The binder covered a patch on a DUF1871 domain-containing protein from Bacteroidota, formed by two target loops and the helices beside them. One loop was largely hydrophobic, while the other mixed nonpolar side chains with glutamates. The binder was a helical miniprotein of 94 residues. Nothing was tested in the laboratory: all structures and changes in binding were computed.

Target sequence: MNSIIEKINCILALWNPIGVPQEIAMDEYKDYGSELFKYIDNPDLLMNCLEDILINKLELEYDLTNEIHLQDLKDVRDNIIQVCKPK

Starting binder sequence: SEEDRERRRELREEIEALIEELERSGLFDAAEEYFRKNPFRYSAETFGERAREILRELENDENLSLDELERGLRFVRSFYRIAVGIAEWLRRQQ

Predicted starting complex, target first:
């Protein structure tokens, strides 16, 4: 029986932006799903939260002006929204 | 303030201890080698190279603000956990 937050965490683990071994990815990203769930009804705030995770928490070089980075993050946002709004 | 200077000193001591343990244990070298072979998104450099730069800044920049030190400690703790996970995973691959 999976919660919506667990489904969000699974999306993050499959996305795996740091690139850790897949066998440990669930442990690495498990703390972010509850925060993302708070913004599920506002796609712009959800994007801001994802960007904050990448830049400030994970210290990755996400570039707001890079179309490939932006599209990658939009795909993650849309997957999160989809698991929270199946209908 | 005097409270801010005390807190900054405490944060630096914790950061230095974790970095020293990462170096002494070989965990940093193992993680860096893993990421060199497994680069990922958003970077011209690997996550291991990024981590090395961050740790170097934390050790060498005496003018880091309280907020920068708090973020740095969270990063070092996170990297330590990741490095342990990678080292354990590598042992299972043998």
């Amino acid at each position: 029986m999976n919660s919506i937050i667990e489904k969000i965490n699974c999306i993050l683990a499959l996305w795996n932006p740091i690139g850790v071994p897949q066998e440990i990815a669930m442990d690495e990203y498990k703390d972010y799903g509850s925060e993302l769930f708070k913004y599920i009804d506002n796609p712009d705030l959800l994007m801001n939260c994802l960007e904050d995770i990448l830049i400030n928490k994970l210290e990755l070089e996400y570039d707001l002006t890079n179309e490939i980075h932006l599209q990658d993050l939009k795909d993650v946002r849309d997957n999160i929204i989809q698991v929270c709004k199946p209908k | 303030s005097e409270e801010d200077r005390e807190r900054r000193r405490e944060l630096r001591e914790e950061i230095e201890a974790l970095i020293e343990e990462l170096e002494r244990s070989g965990l940093f070298d193992a993680a860096e080698e893993y990421f060199r072979k497994n680069p990922f998104r958003y970077s011209a450099e690997t996550f291991g190279e990024r981590a090395r730069e961050i740790l170097r800044e934390l050790e060498n920049d005496e003018n880091l603000s309280l907020d920068e030190l708090e973020r740095g400690l969270r990063f070092v703790r996170s990297f330590y956990r990741i490095a342990v996970g990678i080292a354990e995973w590598l042992r299972r691959q043998q």

In the starting complex, binder Y34, F35, I86 and W89 lay along the target's first loop and the helix after it, from I18 to E23. The binder's loop between helices 2 and 3 reached toward target W15 and D72, and its helix 3 faced target E59 to E61. Each round edited the best design so far, called the parent. Edits always refer to binder residues.

## Round 1: S43G and F75L

With S43G in the loop and F75L in helix 4, predicted binding was essentially unchanged, and the parent stayed. Glycine grazed target E61 as serine had, and leucine took over the phenylalanine's contact with target E59. Neither original side chain seemed essential in this setting.

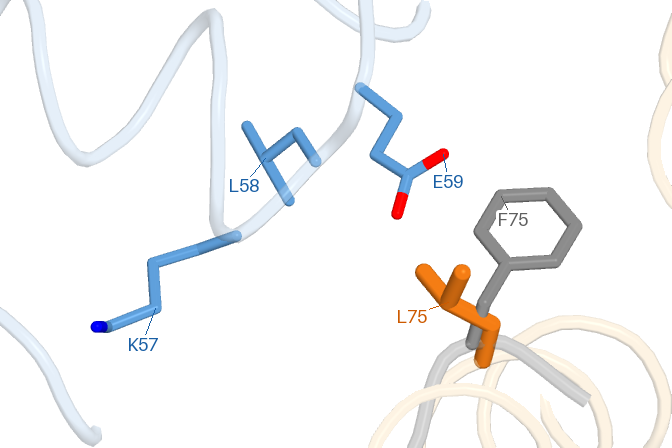
F75L beside target K57, L58 and E59, with the old side chain in gray, the new one in orange and target residues in blue. Dashes in these pictures mark polar contacts in a single prediction; the description keeps to bonds found in a majority of the models.

## Round 2: F35Y and S78A

F35Y in helix 2 and S78A in helix 4 left predicted binding about level, so neither was kept. F35 had rested against target I18, whereas tyrosine hydrogen-bonded to that residue's backbone and touched target G19. Alanine gave up the serine's faint contact with target E28. These gains and losses may have offset one another.

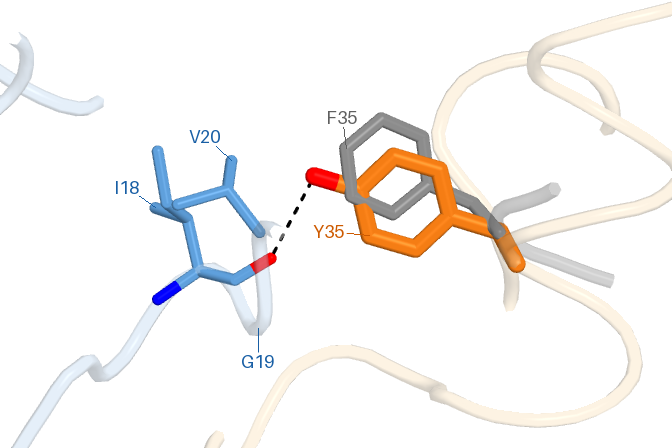
F35Y with target I18, G19 and V20.

## Round 3: Y42F and R50Y

Predicted binding was weaker with Y42F and R50Y, and both were dropped. In the binder's loop, Y42 had nestled among target W15, L54, Y62 and H69 and hydrogen-bonded to target D72. Phenylalanine filled much the same site but had no hydroxyl for that bond. On helix 3, Y50 lay along target E59 to E61 without the arginine's salt bridge to E61. Either lost polar interaction could have been responsible.

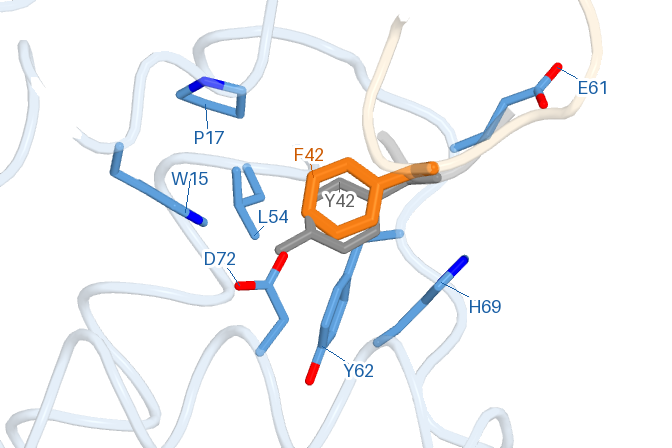
Y42F among target W15, L54, Y62, H69 and D72.

## Round 4: N38F and Y42A

The pair N38F and Y42A weakened predicted binding and was discarded. Loop residue N38 had only brushed target G19, and phenylalanine found no lasting partner. A42 retained contact with target H69 but lost W15, L54, Y62 and D72. Emptying the tyrosine's site was the likelier cause, although the edits were not separated.

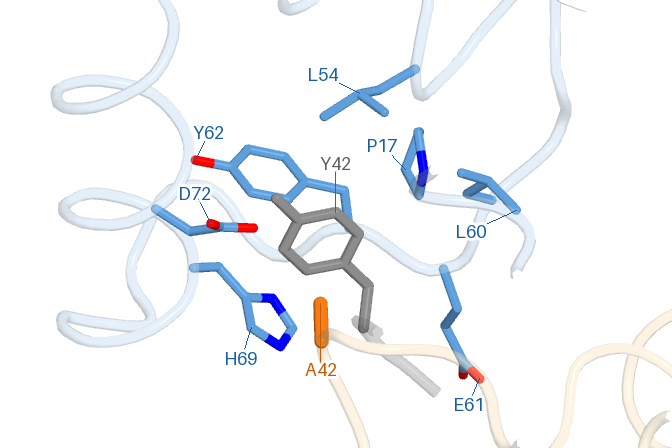
Y42A near target L54, Y62, H69 and D72.

## Round 5: F40L, R50V and W89L

F40L, R50V and W89L together gave weaker predicted binding, and the parent stood. The variant could not be placed reliably on the target, so its contacts were unknown. In the parent, loop residue F40 had touched target I18, R50 had paired with target E61, and W89 in helix 4 had covered target P21 and hydrogen-bonded to E23. The blame could not be assigned among these changes.

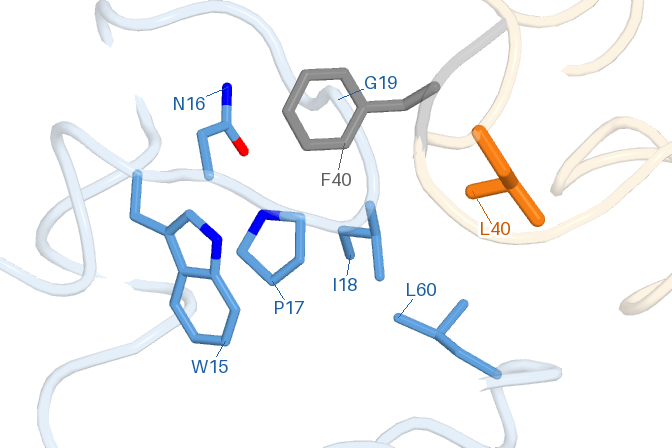
F40L beside target P17, I18, G19 and L60.

## Round 6: Y34D, R41M and Y42A

Combining Y34D, R41M and Y42A made predicted binding far weaker, and the variant was rejected. No dependable binding arrangement emerged. Y34 had lain over target V20 and P21 and bonded to the G19 backbone, a mostly nonpolar setting ill suited to aspartate. Methionine could not reproduce the salt bridge from R41 to target D72, and alanine again removed the ring at 42. Several supports had probably been lost at once.

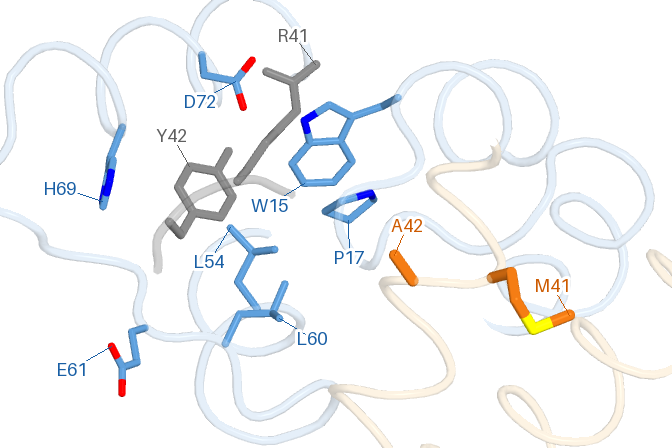
Y42A and R41M near target W15, H69 and D72, with the variant laid onto the earlier design's pose.

## Round 7: F40W

F40W alone made no appreciable difference to predicted binding and was not retained. The larger ring kept target I18 and also reached L60 and E61, while binder R41 lost its close packing against target D72. Covering more surface from this loop position brought no net benefit.

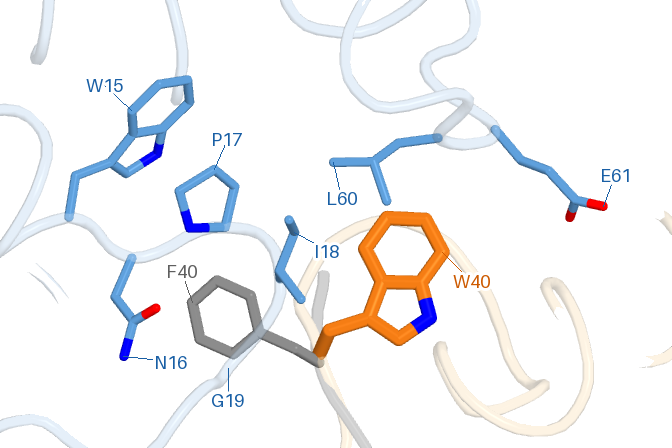
F40W with target I18, L60 and E61.

## Round 8: E45R and I82N

Predicted binding weakened after E45R and I82N, leaving the parent in place. Loop residue E45 had sat near the like charge of target E61, and arginine turned that encounter into a salt bridge. In helix 4, N82 kept the isoleucine's contact with target E28, added a hydrogen bond to it and touched V20. However, binder F47 lost target L60, and R41 and R50 lost some packing. Those losses, or the cost of stripping water from an asparagine, may have outweighed the new bonds.

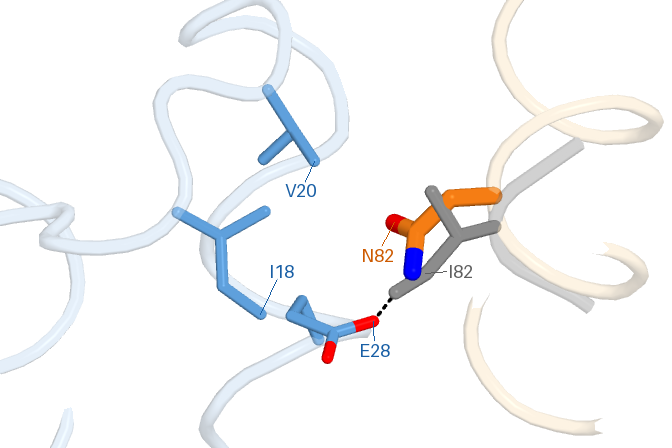
I82N beside target I18, V20 and E28.

## Round 9: E16L and S78R

E16L and S78R strengthened predicted binding, and the variant became the parent. Position 16 in helix 1 had no lasting target contact before or after. Whereas S78 had scarcely reached target E28, arginine formed a salt bridge with it, hydrogen-bonded to the target K57 backbone and leaned on L58. A long, positive side chain suited this mix of carboxylate and backbone. It offered the clearest explanation, though E16L could have helped indirectly.

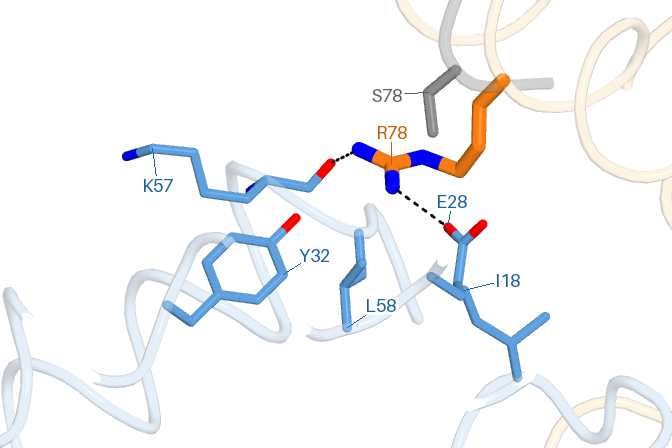
S78R with target E28, Y32, K57 and L58.

## Round 10: R41P

On its own, R41P made predicted binding weaker and was set aside. In the new parent, R41 lay against target W15 and P17, hydrogen-bonded to the backbone of each and formed a salt bridge with D72. Proline merely skimmed target H69. It has neither a charge nor a backbone NH, and it restricts loop shape, any of which could explain the loss.

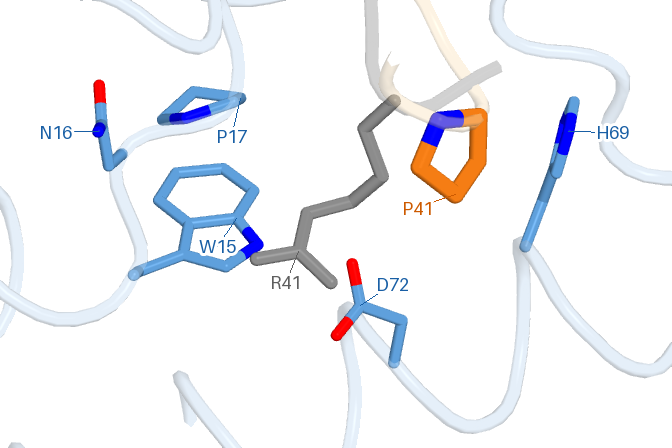
R41P near target W15, P17, H69 and D72.

## Round 11: F35W, S43N and I82F

Far weaker predicted binding followed F35W, S43N and I82F, and none was kept. The model found no convincing placement for this variant. In the parent, F35 touched target I18, S43 hydrogen-bonded to target E61, and I82 fitted against target V20 and E28. Every edit enlarged a residue already in contact, so crowding was plausible, though it could not be traced to one position.

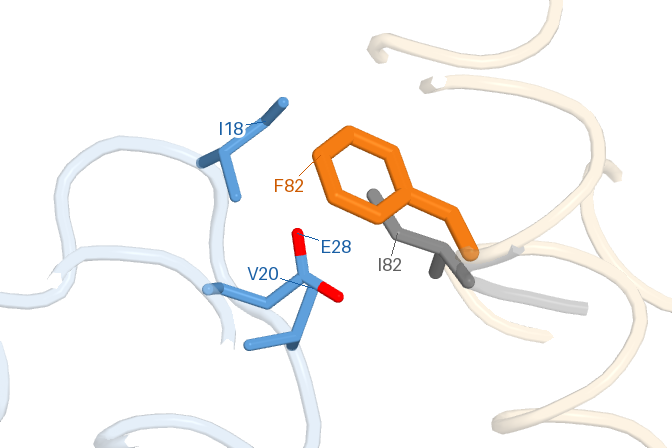
I82F beside target I18, V20 and E28.

## Round 12: F40N and R71F

F40N with R71F left predicted binding much as it was, and the parent continued. Asparagine touched target I18 and L60, just as F40 did in this parent. In helix 4, F71 settled against target E59, which the arginine had hardly reached. The result suggested that position 40 did not need an aromatic ring.

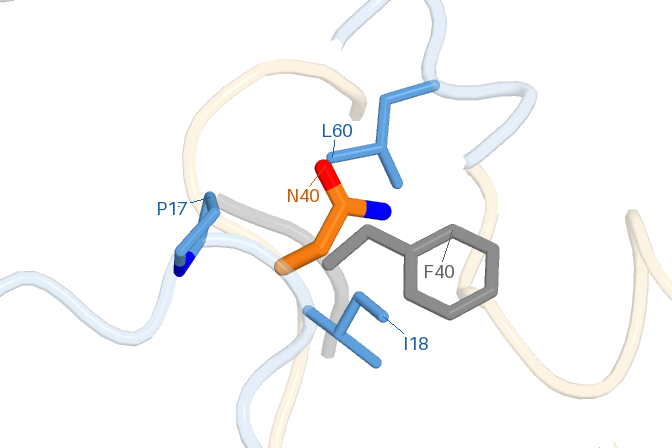
F40N with target P17, I18 and L60.

## Round 13: F40A

The single edit F40A gave stronger predicted binding and was carried forward. Alanine kept target I18 but gave up L60, and nearby binder S43 gained a hydrogen bond to the target E61 backbone. Removing the ring perhaps let the loop settle more favorably. Since tryptophan had also been tolerated, simple overcrowding was an incomplete explanation.

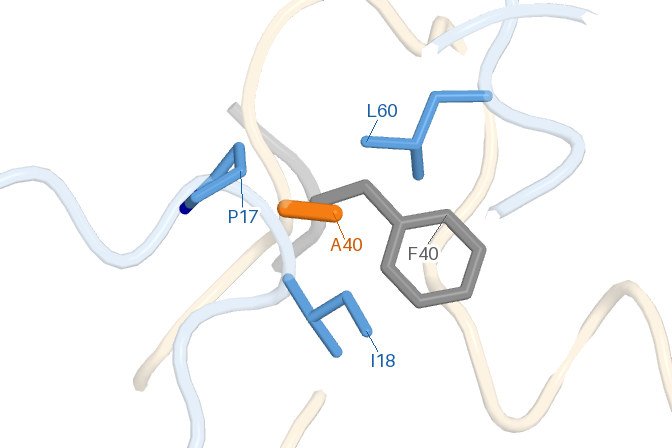
F40A with target P17, I18 and L60.

## Round 14: L11A, S25T and F47Y

Predicted binding grew stronger with L11A, S25T and F47Y, and all three entered the parent. The two helix 1 positions remained out of steady contact with the target. In helix 3, F47 had touched target I18; tyrosine kept that contact, added L60 and hydrogen-bonded to the L58 backbone. Binder R50 and I54 also gained contacts with target E59. A ring with a polar tip suited these nonpolar side chains and the adjacent backbone, but its contribution was not isolated.

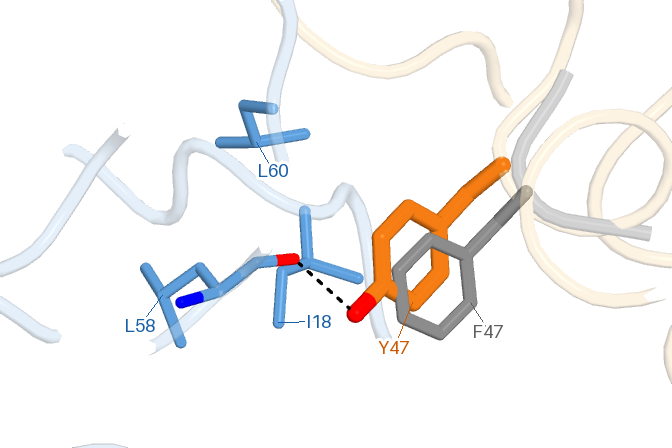
F47Y with target I18, L58 and L60.

## Round 15: R41P and E88A

R41P, now paired with E88A, weakened predicted binding, and the variant was dropped. Position 88 in helix 4 had no steady partner in either form. Proline touched target P17 and made a backbone hydrogen bond to H69, but the arginine's links to W15 and D72 and its backbone bond to P17 disappeared. Given round 10, proline was the probable cause.

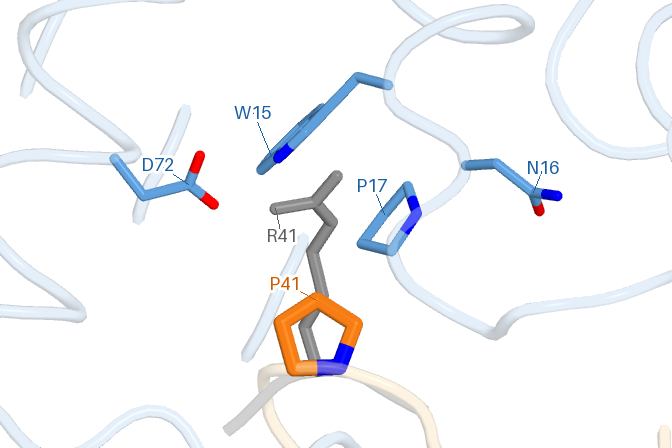
R41P near target W15, P17 and D72.

## Round 16: R41Y, Y42S and A44N

The loop edits R41Y, Y42S and A44N produced weaker predicted binding and were not adopted. Y41 moved against target L54, Y62 and H69, much of the site that Y42 had held. S42 made no lasting contact, and N44 lost the alanine's slight touch on target E61. The relocated ring restored none of the bonds to target W15 or D72, which may be why it did not compensate.

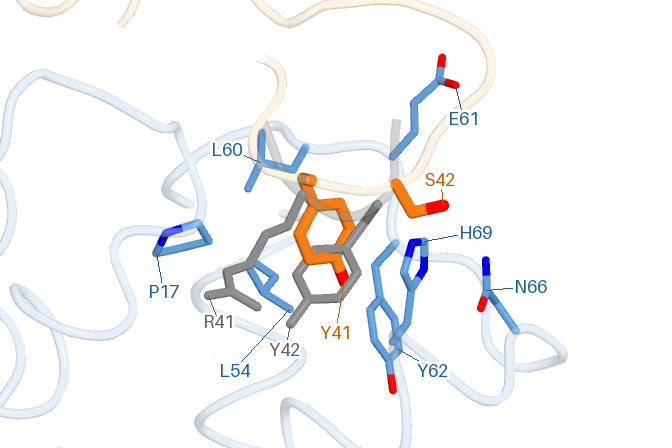
R41Y and Y42S near target P17, L54, Y62 and H69.

## Round 17: A40G

Predicted binding held roughly steady with A40G, and alanine was retained. Glycine only grazed target P17, I18 and G19, whereas the alanine's methyl group had rested on I18. That contact apparently mattered little, consistent with position 40 needing no bulk.

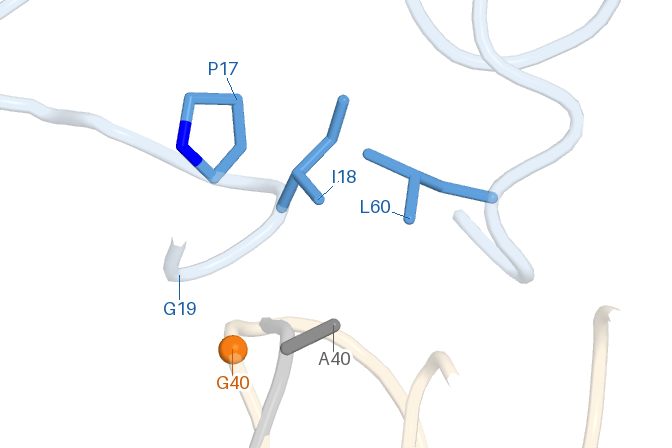
A40G beside target P17, I18 and G19.

## Round 18: Y34L and R41Q

Y34L and R41Q left predicted binding far weaker, so the parent remained. Leucine scarcely reached target P21 and lost the tyrosine's contacts with G19 and V20. Glutamine still hydrogen-bonded to target W15 and P17 but, being neutral, could form no salt bridge with D72. Binder F35 also lost target I18, and Y47 lost L60. The interface seemed to loosen beyond the edited sites, with the share of each edit unresolved.

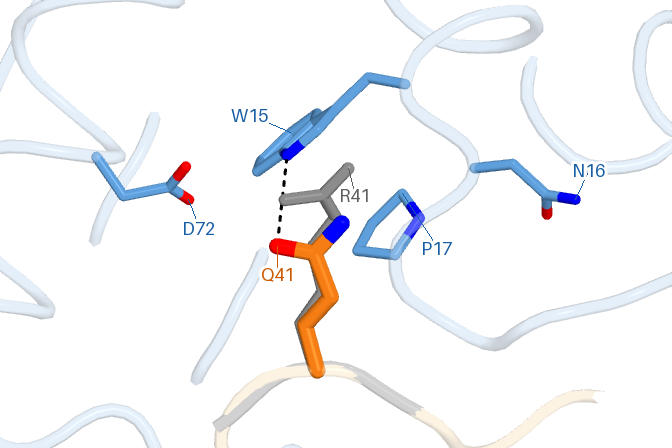
R41Q with target W15, P17 and D72.

## Round 19: A51V and R92A

With A51V in helix 3 and R92A in helix 4, predicted binding was stronger, and both were kept. Neither position made steady contact with the target before or after. Binder I82 gained target I18 and binder E45 no longer sat close to target E61, but Y42 and R50 each lost a hydrogen bond. These shifts did not clearly explain the gain, which may have arisen within the binder's own fold.

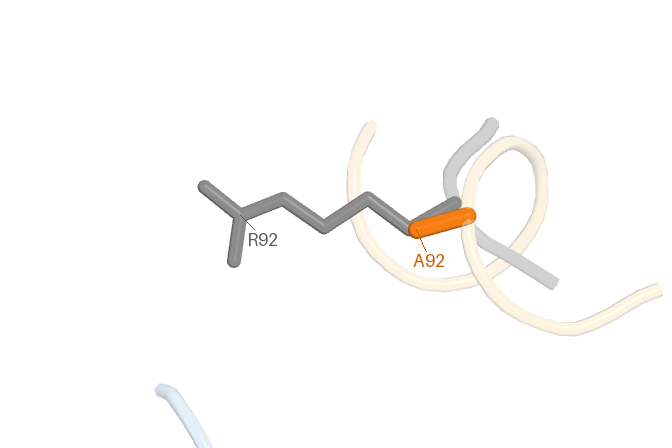
R92A, with no target residue close enough to be drawn.

## The resulting design

The round 19 variant was the best overall. It carried L11A, E16L, S25T, F40A, F47Y, A51V, S78R and R92A. Its interface was modelled with confidence, and its predicted binding was far stronger than that of the starting design.

Final binder sequence: SEEDRERRREAREEILALIEELERTGLFDAAEEYFRKNPARYSAETYGERVREILRELENDENLSLDELERGLRFVRRFYRIAVGIAEWLRAQQ

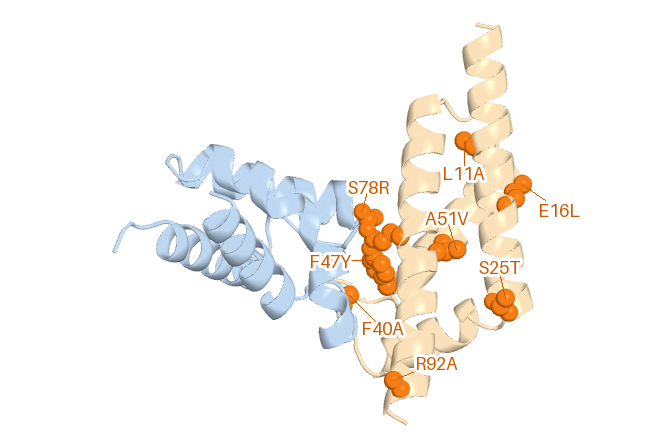
The final complex, with the target in pale blue, the binder in pale orange and side chains that differ from the start as orange spheres.

The predictions favored keeping arginine at binder position 41, reaching target D72, and tyrosine at 42, filling the site among target W15, L54, Y62 and H69 with its hydroxyl directed at D72. Every variant that changed either residue had weaker predicted binding, although only R41P was tried alone. Just before them, position 40 did best with a very small side chain.

Along the target's hydrophobic loop, the favored binder residues were Y34 over G19 to P21, F35 and I82 against I18, and I86 and W89 over P21. Tyrosine at binder position 47 joined nonpolar contact with a bond to the target backbone. The acidic rim was met by arginines, with binder R78 and R81 at target E28 and binder R50 and R71 at target E59, though R71 appeared replaceable. Most of these preferences rested on combined edits or on contacts alone.

The predictions argued against proline at binder position 41 and, less directly, against losing the tyrosines at 34 and 42, putting asparagine or phenylalanine at 82, or enlarging several contact residues together. They favored small side chains where the loop needed no bulk, and rings and charges placed where the target offered a matching partner.